Side-chain swaps in a nanobody against the pyocin activator PrtN

The starting design is a 117-residue nanobody (VHH) with no reliably predicted position on its target, the pyocin activator protein PrtN from Moraxella. All structures and outcomes here come from computation, and none from the laboratory.

Target sequence: MQISTQDYLFLQFGRLVISLDDVCAVYFPQLKRTQITRKAGEQGFPFPCFRLVDSQKAPYFVHVSELAKAFDKARTTVNSDHAKLHA

Starting nanobody: QVQLQESGGGLVQPGGSLRLSCAASGFPFSMLDLRWYRQAPGEEREFVAFIPAIAAFTNYADSVKGRFTISRDNGKNTLYLQMNSLKPEDTAVYFCVAVIRFGVYSWGQGTQVTVSS

The two are predicted to dock like this:
Amino acid sequence: MQISTQDYLFLQFGRLVISLDDVCAVYFPQLKRTQITRKAGEQGFPFPCFRLVDSQKAPYFVHVSELAKAFDKARTTVNSDHAKLHA
Amino acid sequence: QVQLQESGGGLVQPGGSLRLSCAASGFPFSMLDLRWYRQAPGEEREFVAFIPAIAAFTNYADSVKGRFTISRDNGKNTLYLQMNSLKPEDTAVYFCVAVIRFGVYSWGQGTQVTVSS
Repeated sequence: MQISTQDYLFLQFGRLVISLDDVCAVYFPQLKRTQITRKAGEQGFPFPCFRLVDSQKAPYFVHVSELAKAFDKARTTVNSDHAKLHA
Repeated sequence: QVQLQESGGGLVQPGGSLRLSCAASGFPFSMLDLRWYRQAPGEEREFVAFIPAIAAFTNYADSVKGRFTISRDNGKNTLYLQMNSLKPEDTAVYFCVAVIRFGVYSWGQGTQVTVSS
């Protein structure tokens, strides 16, 4: 069975709008909470992060569609590099 | 239930190399997010490397970057860790870990790696 990256991520998290903390717990486990907040504020993730309220203490969120786009782009880049190495 | 079995551990001299394998069964391998963790005696388990199912990127602990390479072969249902330039500080039990979905983890039993002159 093949499913889209977006569908897979929805099955993974059970939500369309996912807290950045939950995304990082699965996909960026090396990042500490302070690093996550700073990286999001600098727009340093390969996907847009947003807050639902205008507060420096409000959590960041990611829409599953944007997360999927970023992951598909990263996978395409690595697959190209892999093919070159094994050609 | 995901079953994970590590192999390839052993005794090696500093500067040497080892390749760990982790055979997985009981769940579609191509859907697993896979990690290596390690635990030295008297220490807490430490993240080593990560390769997700749906994105072809990898993440490493700072202490192993440039020396260790995580990879997977979906055709063989096997996760690998190539460990080069091994140091005594790398001595630990290495665990294969599958993240089936958020909050759901399965751990292997571990394989011992000892780096000693």

Residues are numbered sequentially along each chain, not by an antibody scheme. Each swap is made in the parent, meaning the best nanobody so far, and each variant is compared with that parent.

The first variant, I54Y, replaces a branched aliphatic side chain in CDR2 with an aromatic one. With the parent unplaced, I54 has no assignable partners. In silico, the swap should not alter affinity. The pose stays uncertain, and the parent is retained.

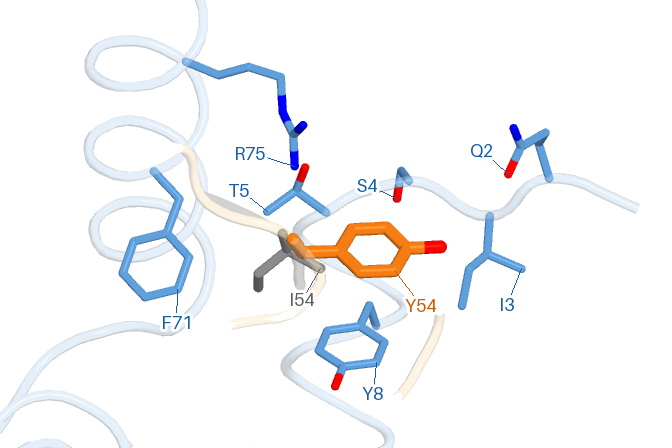
The I54Y site, with the old side chain gray, the new one orange and target residues, including T5, Y8 and F71, blue. Only one of the repeated predictions is pictured each time, with dashes for its possible hydrogen bonds; the description keeps to bonds found in a majority of the models.

M31I exchanges a flexible CDR1 methionine, also without defined contacts, for a stiffer isoleucine. Predicted binding is preserved. No clear interface emerges, so the swap is not kept.

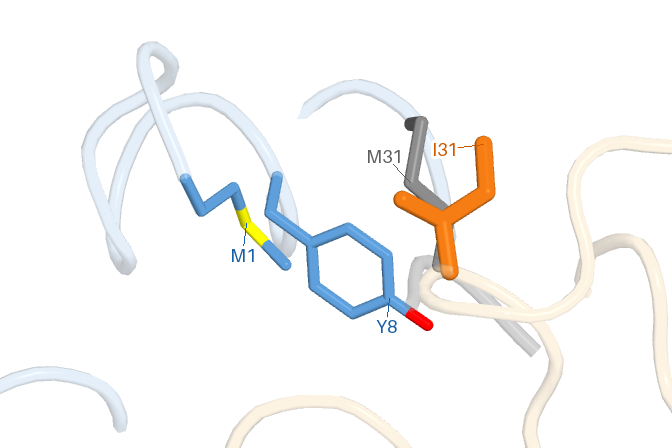
M31I beside target M1 and Y8.

A53L+Y105P enlarges a CDR2 side chain and puts proline into CDR3, again at positions with unknown partners. The pair hurts modelled binding. Proline may restrict the loop unfavorably, but no trustworthy pose supports this, and neither swap is tested alone.

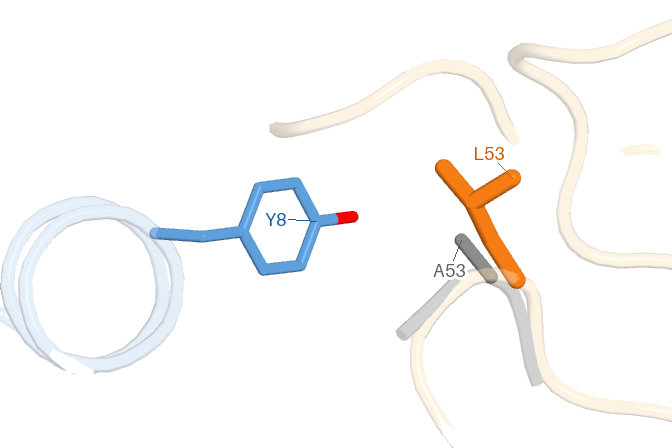
A53L beside target Y8.

A55D adds a negative charge to CDR2 in place of an alanine with no established contacts. The variant is predicted to be affinity-preserving. Its placement remains unresolved, and A55 stays.

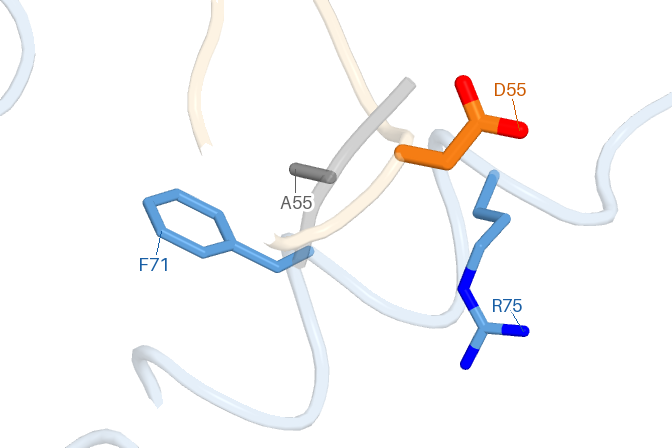
A55D with target F71 and R75.

R35L replaces a long, charged CDR1 side chain, whose partners are likewise undefined, with a hydrophobic one. In silico, this should lower affinity. Arginine seems to supply something leucine cannot, although there are no dependable contacts to show what.

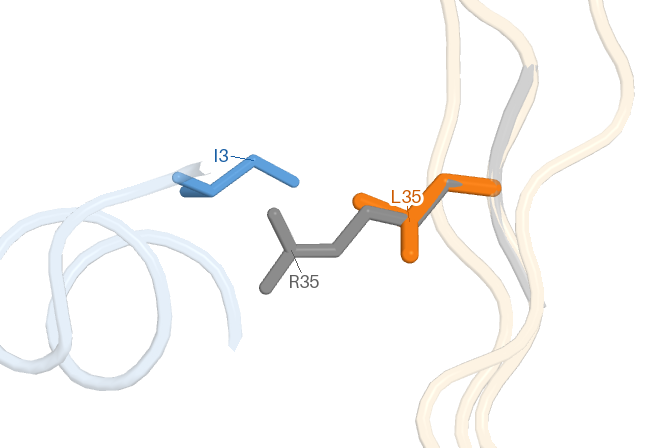
R35L near target I3, with the old binder laid onto the new pose.

F50M+V99I trades a rigid ring in CDR2 for a flexible chain and adds a carbon in CDR3. Neither old residue has a reliable contact. Predicted binding is greatly improved, and this variant becomes the parent. The nanobody now takes a defined pose, with M50 against target Y27 and P29, and I99 grazing target Q12 and V26. Methionine may fit the junction of helix and loop better than phenylalanine, but the credit belongs to the pair.

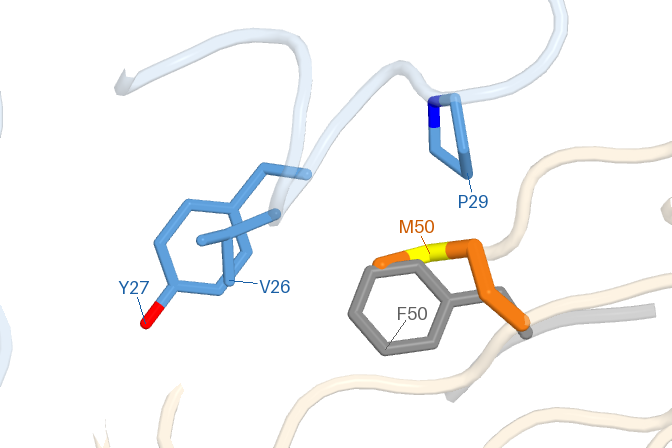
F50M with target V26, Y27 and P29.

F102K alters a CDR3 residue that lies against target F13, D22 and V26 while its backbone hydrogen-bonds to target Q12. The swap hurts computed binding. Lysine keeps these contacts and even adds a salt bridge to D22. An exposed ion pair pays a price for shedding water, and probably cannot make up for losing a ring on the nonpolar F13 and V26.

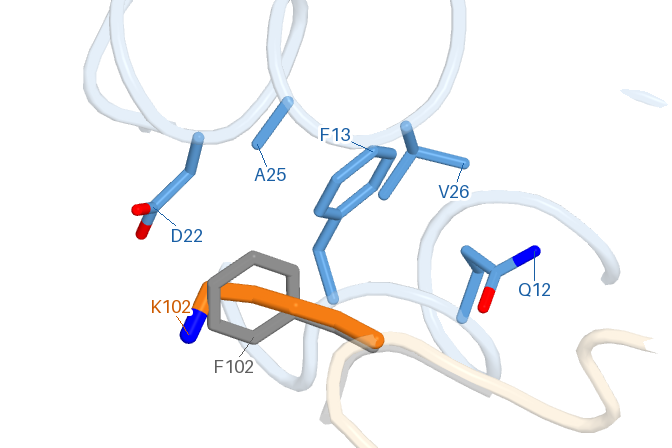
F102K with target Q12, F13, D22 and V26.

F57Y+R101S changes two loops. In CDR2, F57 rests on target Y27 and F71. In CDR3, R101 lies along target Q12 and hydrogen-bonds to it through its own backbone. The variant is predicted to be strongly affinity-lowering. Y57 leaves Y27 to sit among target P46, A70, F71 and A74, bonding to the A70 backbone, while S101 only skims Q12. Binder D33 and A53 gain contacts with target Y8, but binder I54 loses target L9 and R75, and binder A56 loses target V78. The new hydroxyl may pull CDR2 out of place, or serine may leave Q12 poorly covered; the effects cannot be separated.

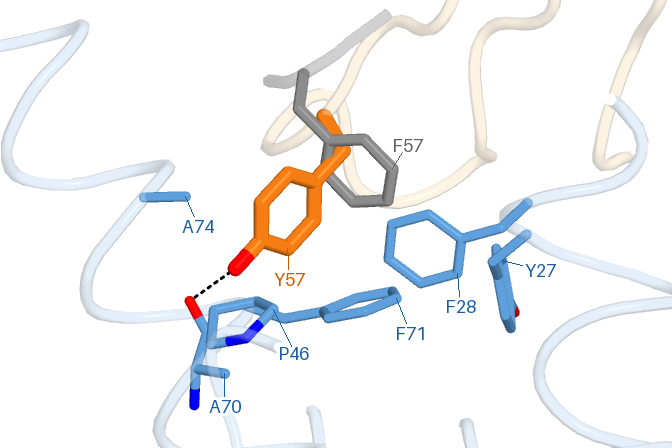
F57Y with target Y27, P46, A70, F71 and A74.

A53E puts a longer, acidic side chain where a CDR2 alanine just brushes target Y8. In silico, it should lower affinity sharply. The nanobody can no longer be placed reliably, perhaps because this spot lacks the room or the charged partner that glutamate needs.

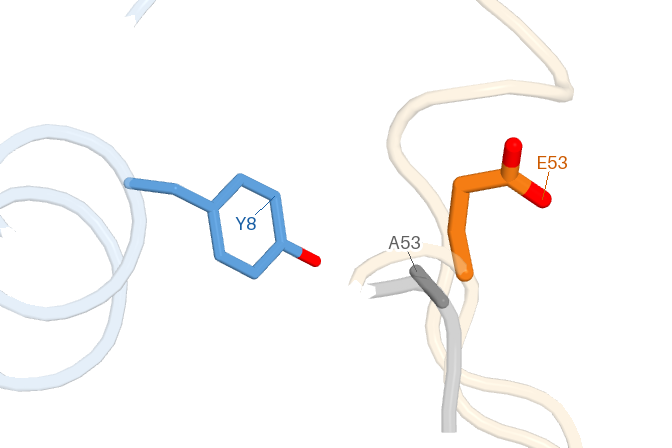
A53E beside target Y8.

R35N+I100T shortens an arginine that, in this parent, hydrogen-bonds to the backbone of target A25 and V26 and leans on target V26 and P29. It also makes a CDR3 position more polar, where I100 only lightly meets target Q12. Modelled binding is severely impaired, and the defined pose is lost. Asparagine is probably too short to make the arginine's bonds, though I100T may contribute.

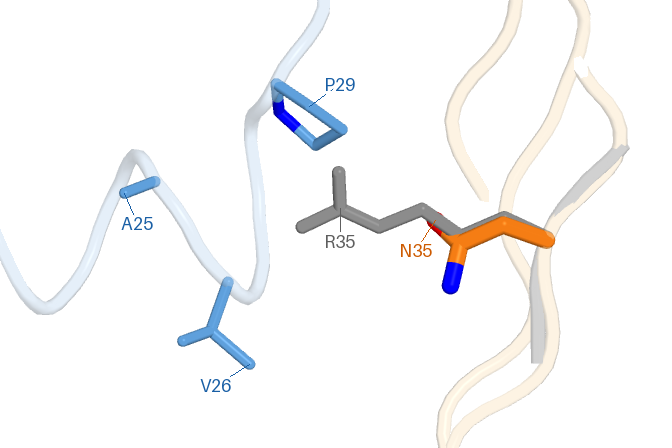
R35N with target A25, V26 and P29, the variant laid onto the parent's pose.

R35T changes the same arginine alone, with the same backbone bonds and packing at stake. The swap badly hurts predicted binding and leaves no dependable pose. Replacing R35 is therefore enough by itself. Its partners lie near the end of a target helix, where free carbonyl oxygens likely favor a long, positively charged hydrogen-bond donor.

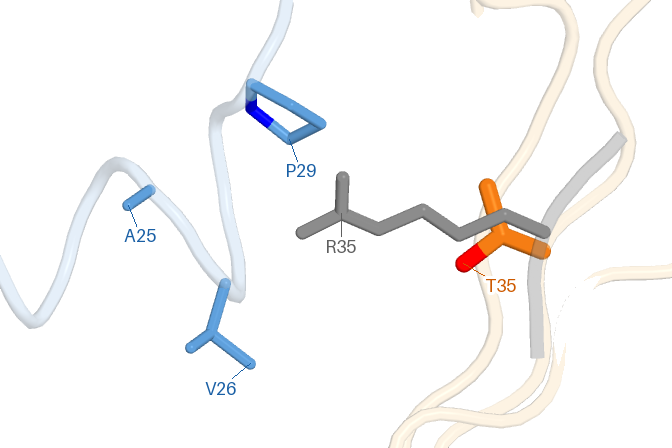
R35T with target A25, V26 and P29.

F102R puts arginine in place of the ring that covers target F13, D22 and V26. The variant is computed to be affinity-lowering. Like lysine, arginine keeps the packing partners and the backbone bonds to target Q12, and forms a salt bridge with D22. Binder D33 also gains a hydrogen bond to target Y8. Both cations thus add polar contacts yet fare worse, suggesting that this patch chiefly rewards nonpolar cover.

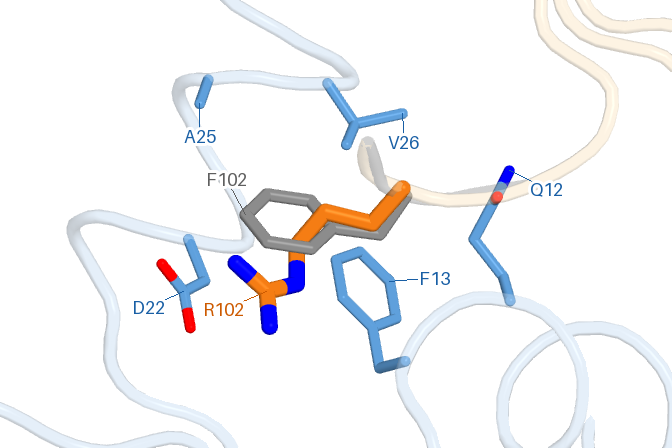
F102R with target Q12, F13, D22 and V26.

A56D introduces a short acid where a CDR2 alanine sits against target V78. In silico, it should raise affinity, and the variant becomes the parent. D56 makes only glancing contact with target A74, R75 and V78. Attraction to the positive R75 is plausible, but no salt bridge appears, so the contacts do not fully explain the gain.

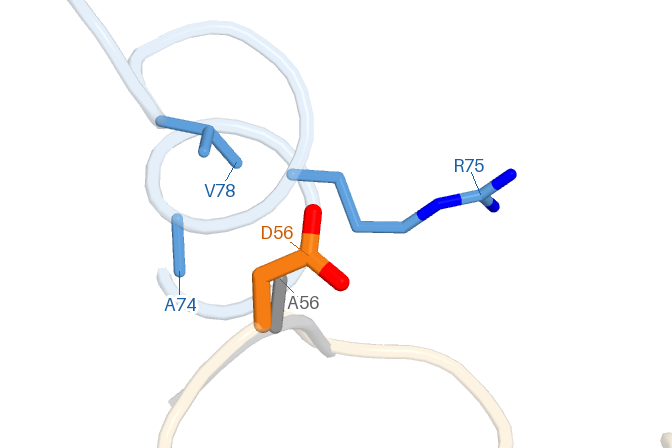
A56D with target A74, R75 and V78.

R35S substitutes a small hydroxyl side chain for the arginine, which still bonds to the backbone of target A25 and V26 and touches target P29. Expected binding is severely impaired, and the pose again becomes uncertain. Like leucine, asparagine and threonine, serine lacks both the reach and the charge of arginine, the likely common cause.

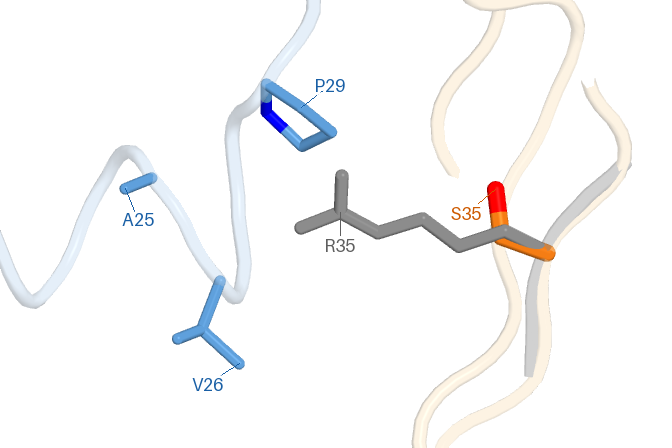
R35S with target A25, V26 and P29, the variant laid onto the parent's pose.

P52I+F57W enlarges two CDR2 residues that both contact target Y27, with F57 also meeting target F71. Together they greatly hurt modelled binding, and no settled pose remains. Losing proline may loosen the loop, or tryptophan may crowd the aromatic patch, but neither can be blamed individually.

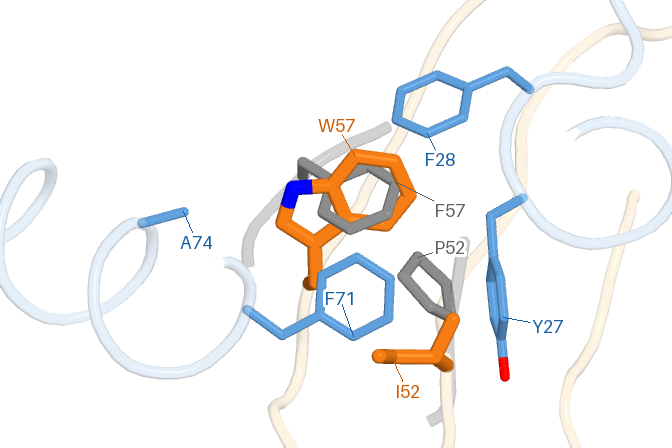
P52I+F57W with target Y27, F28, F71 and A74.

I54Y is now made in a parent whose I54 nestles against target T5, Y8, L9 and F71. The variant is predicted to be affinity-enhancing and is carried forward. Y54 contacts just T5 and Y8, so the gain may reflect a better fit of its broad ring against that helix. The same swap made no clear difference in the starting design, which suggests that it helps only once the rest of the interface holds it in place.

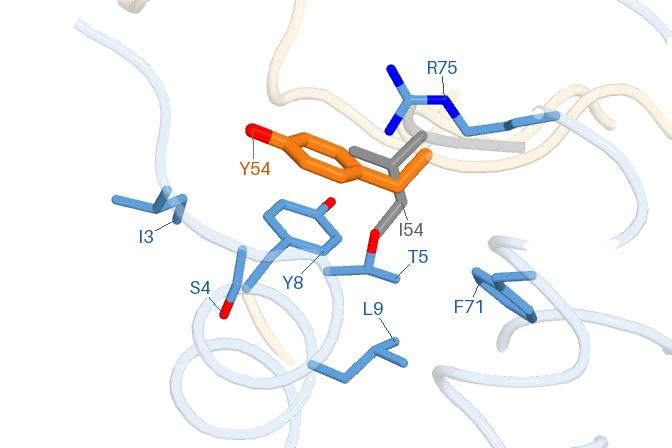
I54Y with target T5, Y8, L9 and F71.

The best design overall is F50M+I54Y+A56D+V99I. It is predicted to bind far better than the start, although its modelled interface carries only moderate confidence.

Final nanobody: QVQLQESGGGLVQPGGSLRLSCAASGFPFSMLDLRWYRQAPGEEREFVAMIPAYADFTNYADSVKGRFTISRDNGKNTLYLQMNSLKPEDTAVYFCVAIIRFGVYSWGQGTQVTVSS

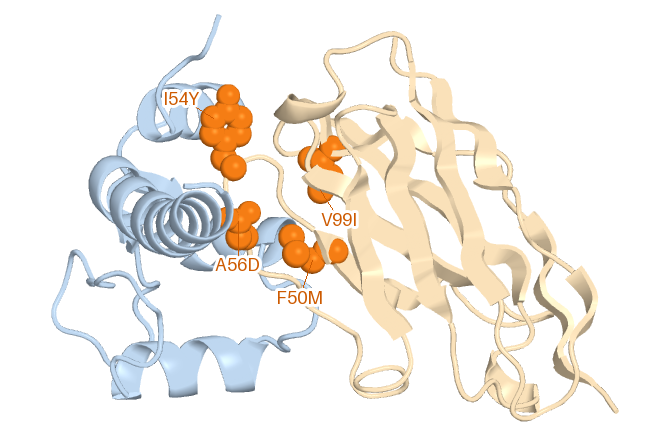
The whole final complex, with the target pale blue, the binder pale orange and the side chains that differ from the start as orange spheres.

The predictions favor a binder that combines hydrogen-bond anchors with close nonpolar packing. Binder R35 holds the target backbone at A25 and V26, binder D33 bonds to target Y8, Q12 and Y27, and binder N59 bonds to target Y27 and Q30. The backbone of binder R101 and F102 engages target Q12, with phenylalanine preferred over target F13 and V26. Around target Y27, P29 and F71, the hydrophobic binder residues F47, M50, P52 and F57 supply the packing, with M50 favored in combination with I99. Once that pose is established, the models prefer tyrosine at binder position 54, against target T5 and Y8, and aspartate at 56, near target R75.

The predictions disfavor shortening binder R35, putting glutamate at 53, or trading the ring at 102 for a positive charge, even when a salt bridge results. Larger rings at 57 also call for caution, although they appear only alongside other swaps.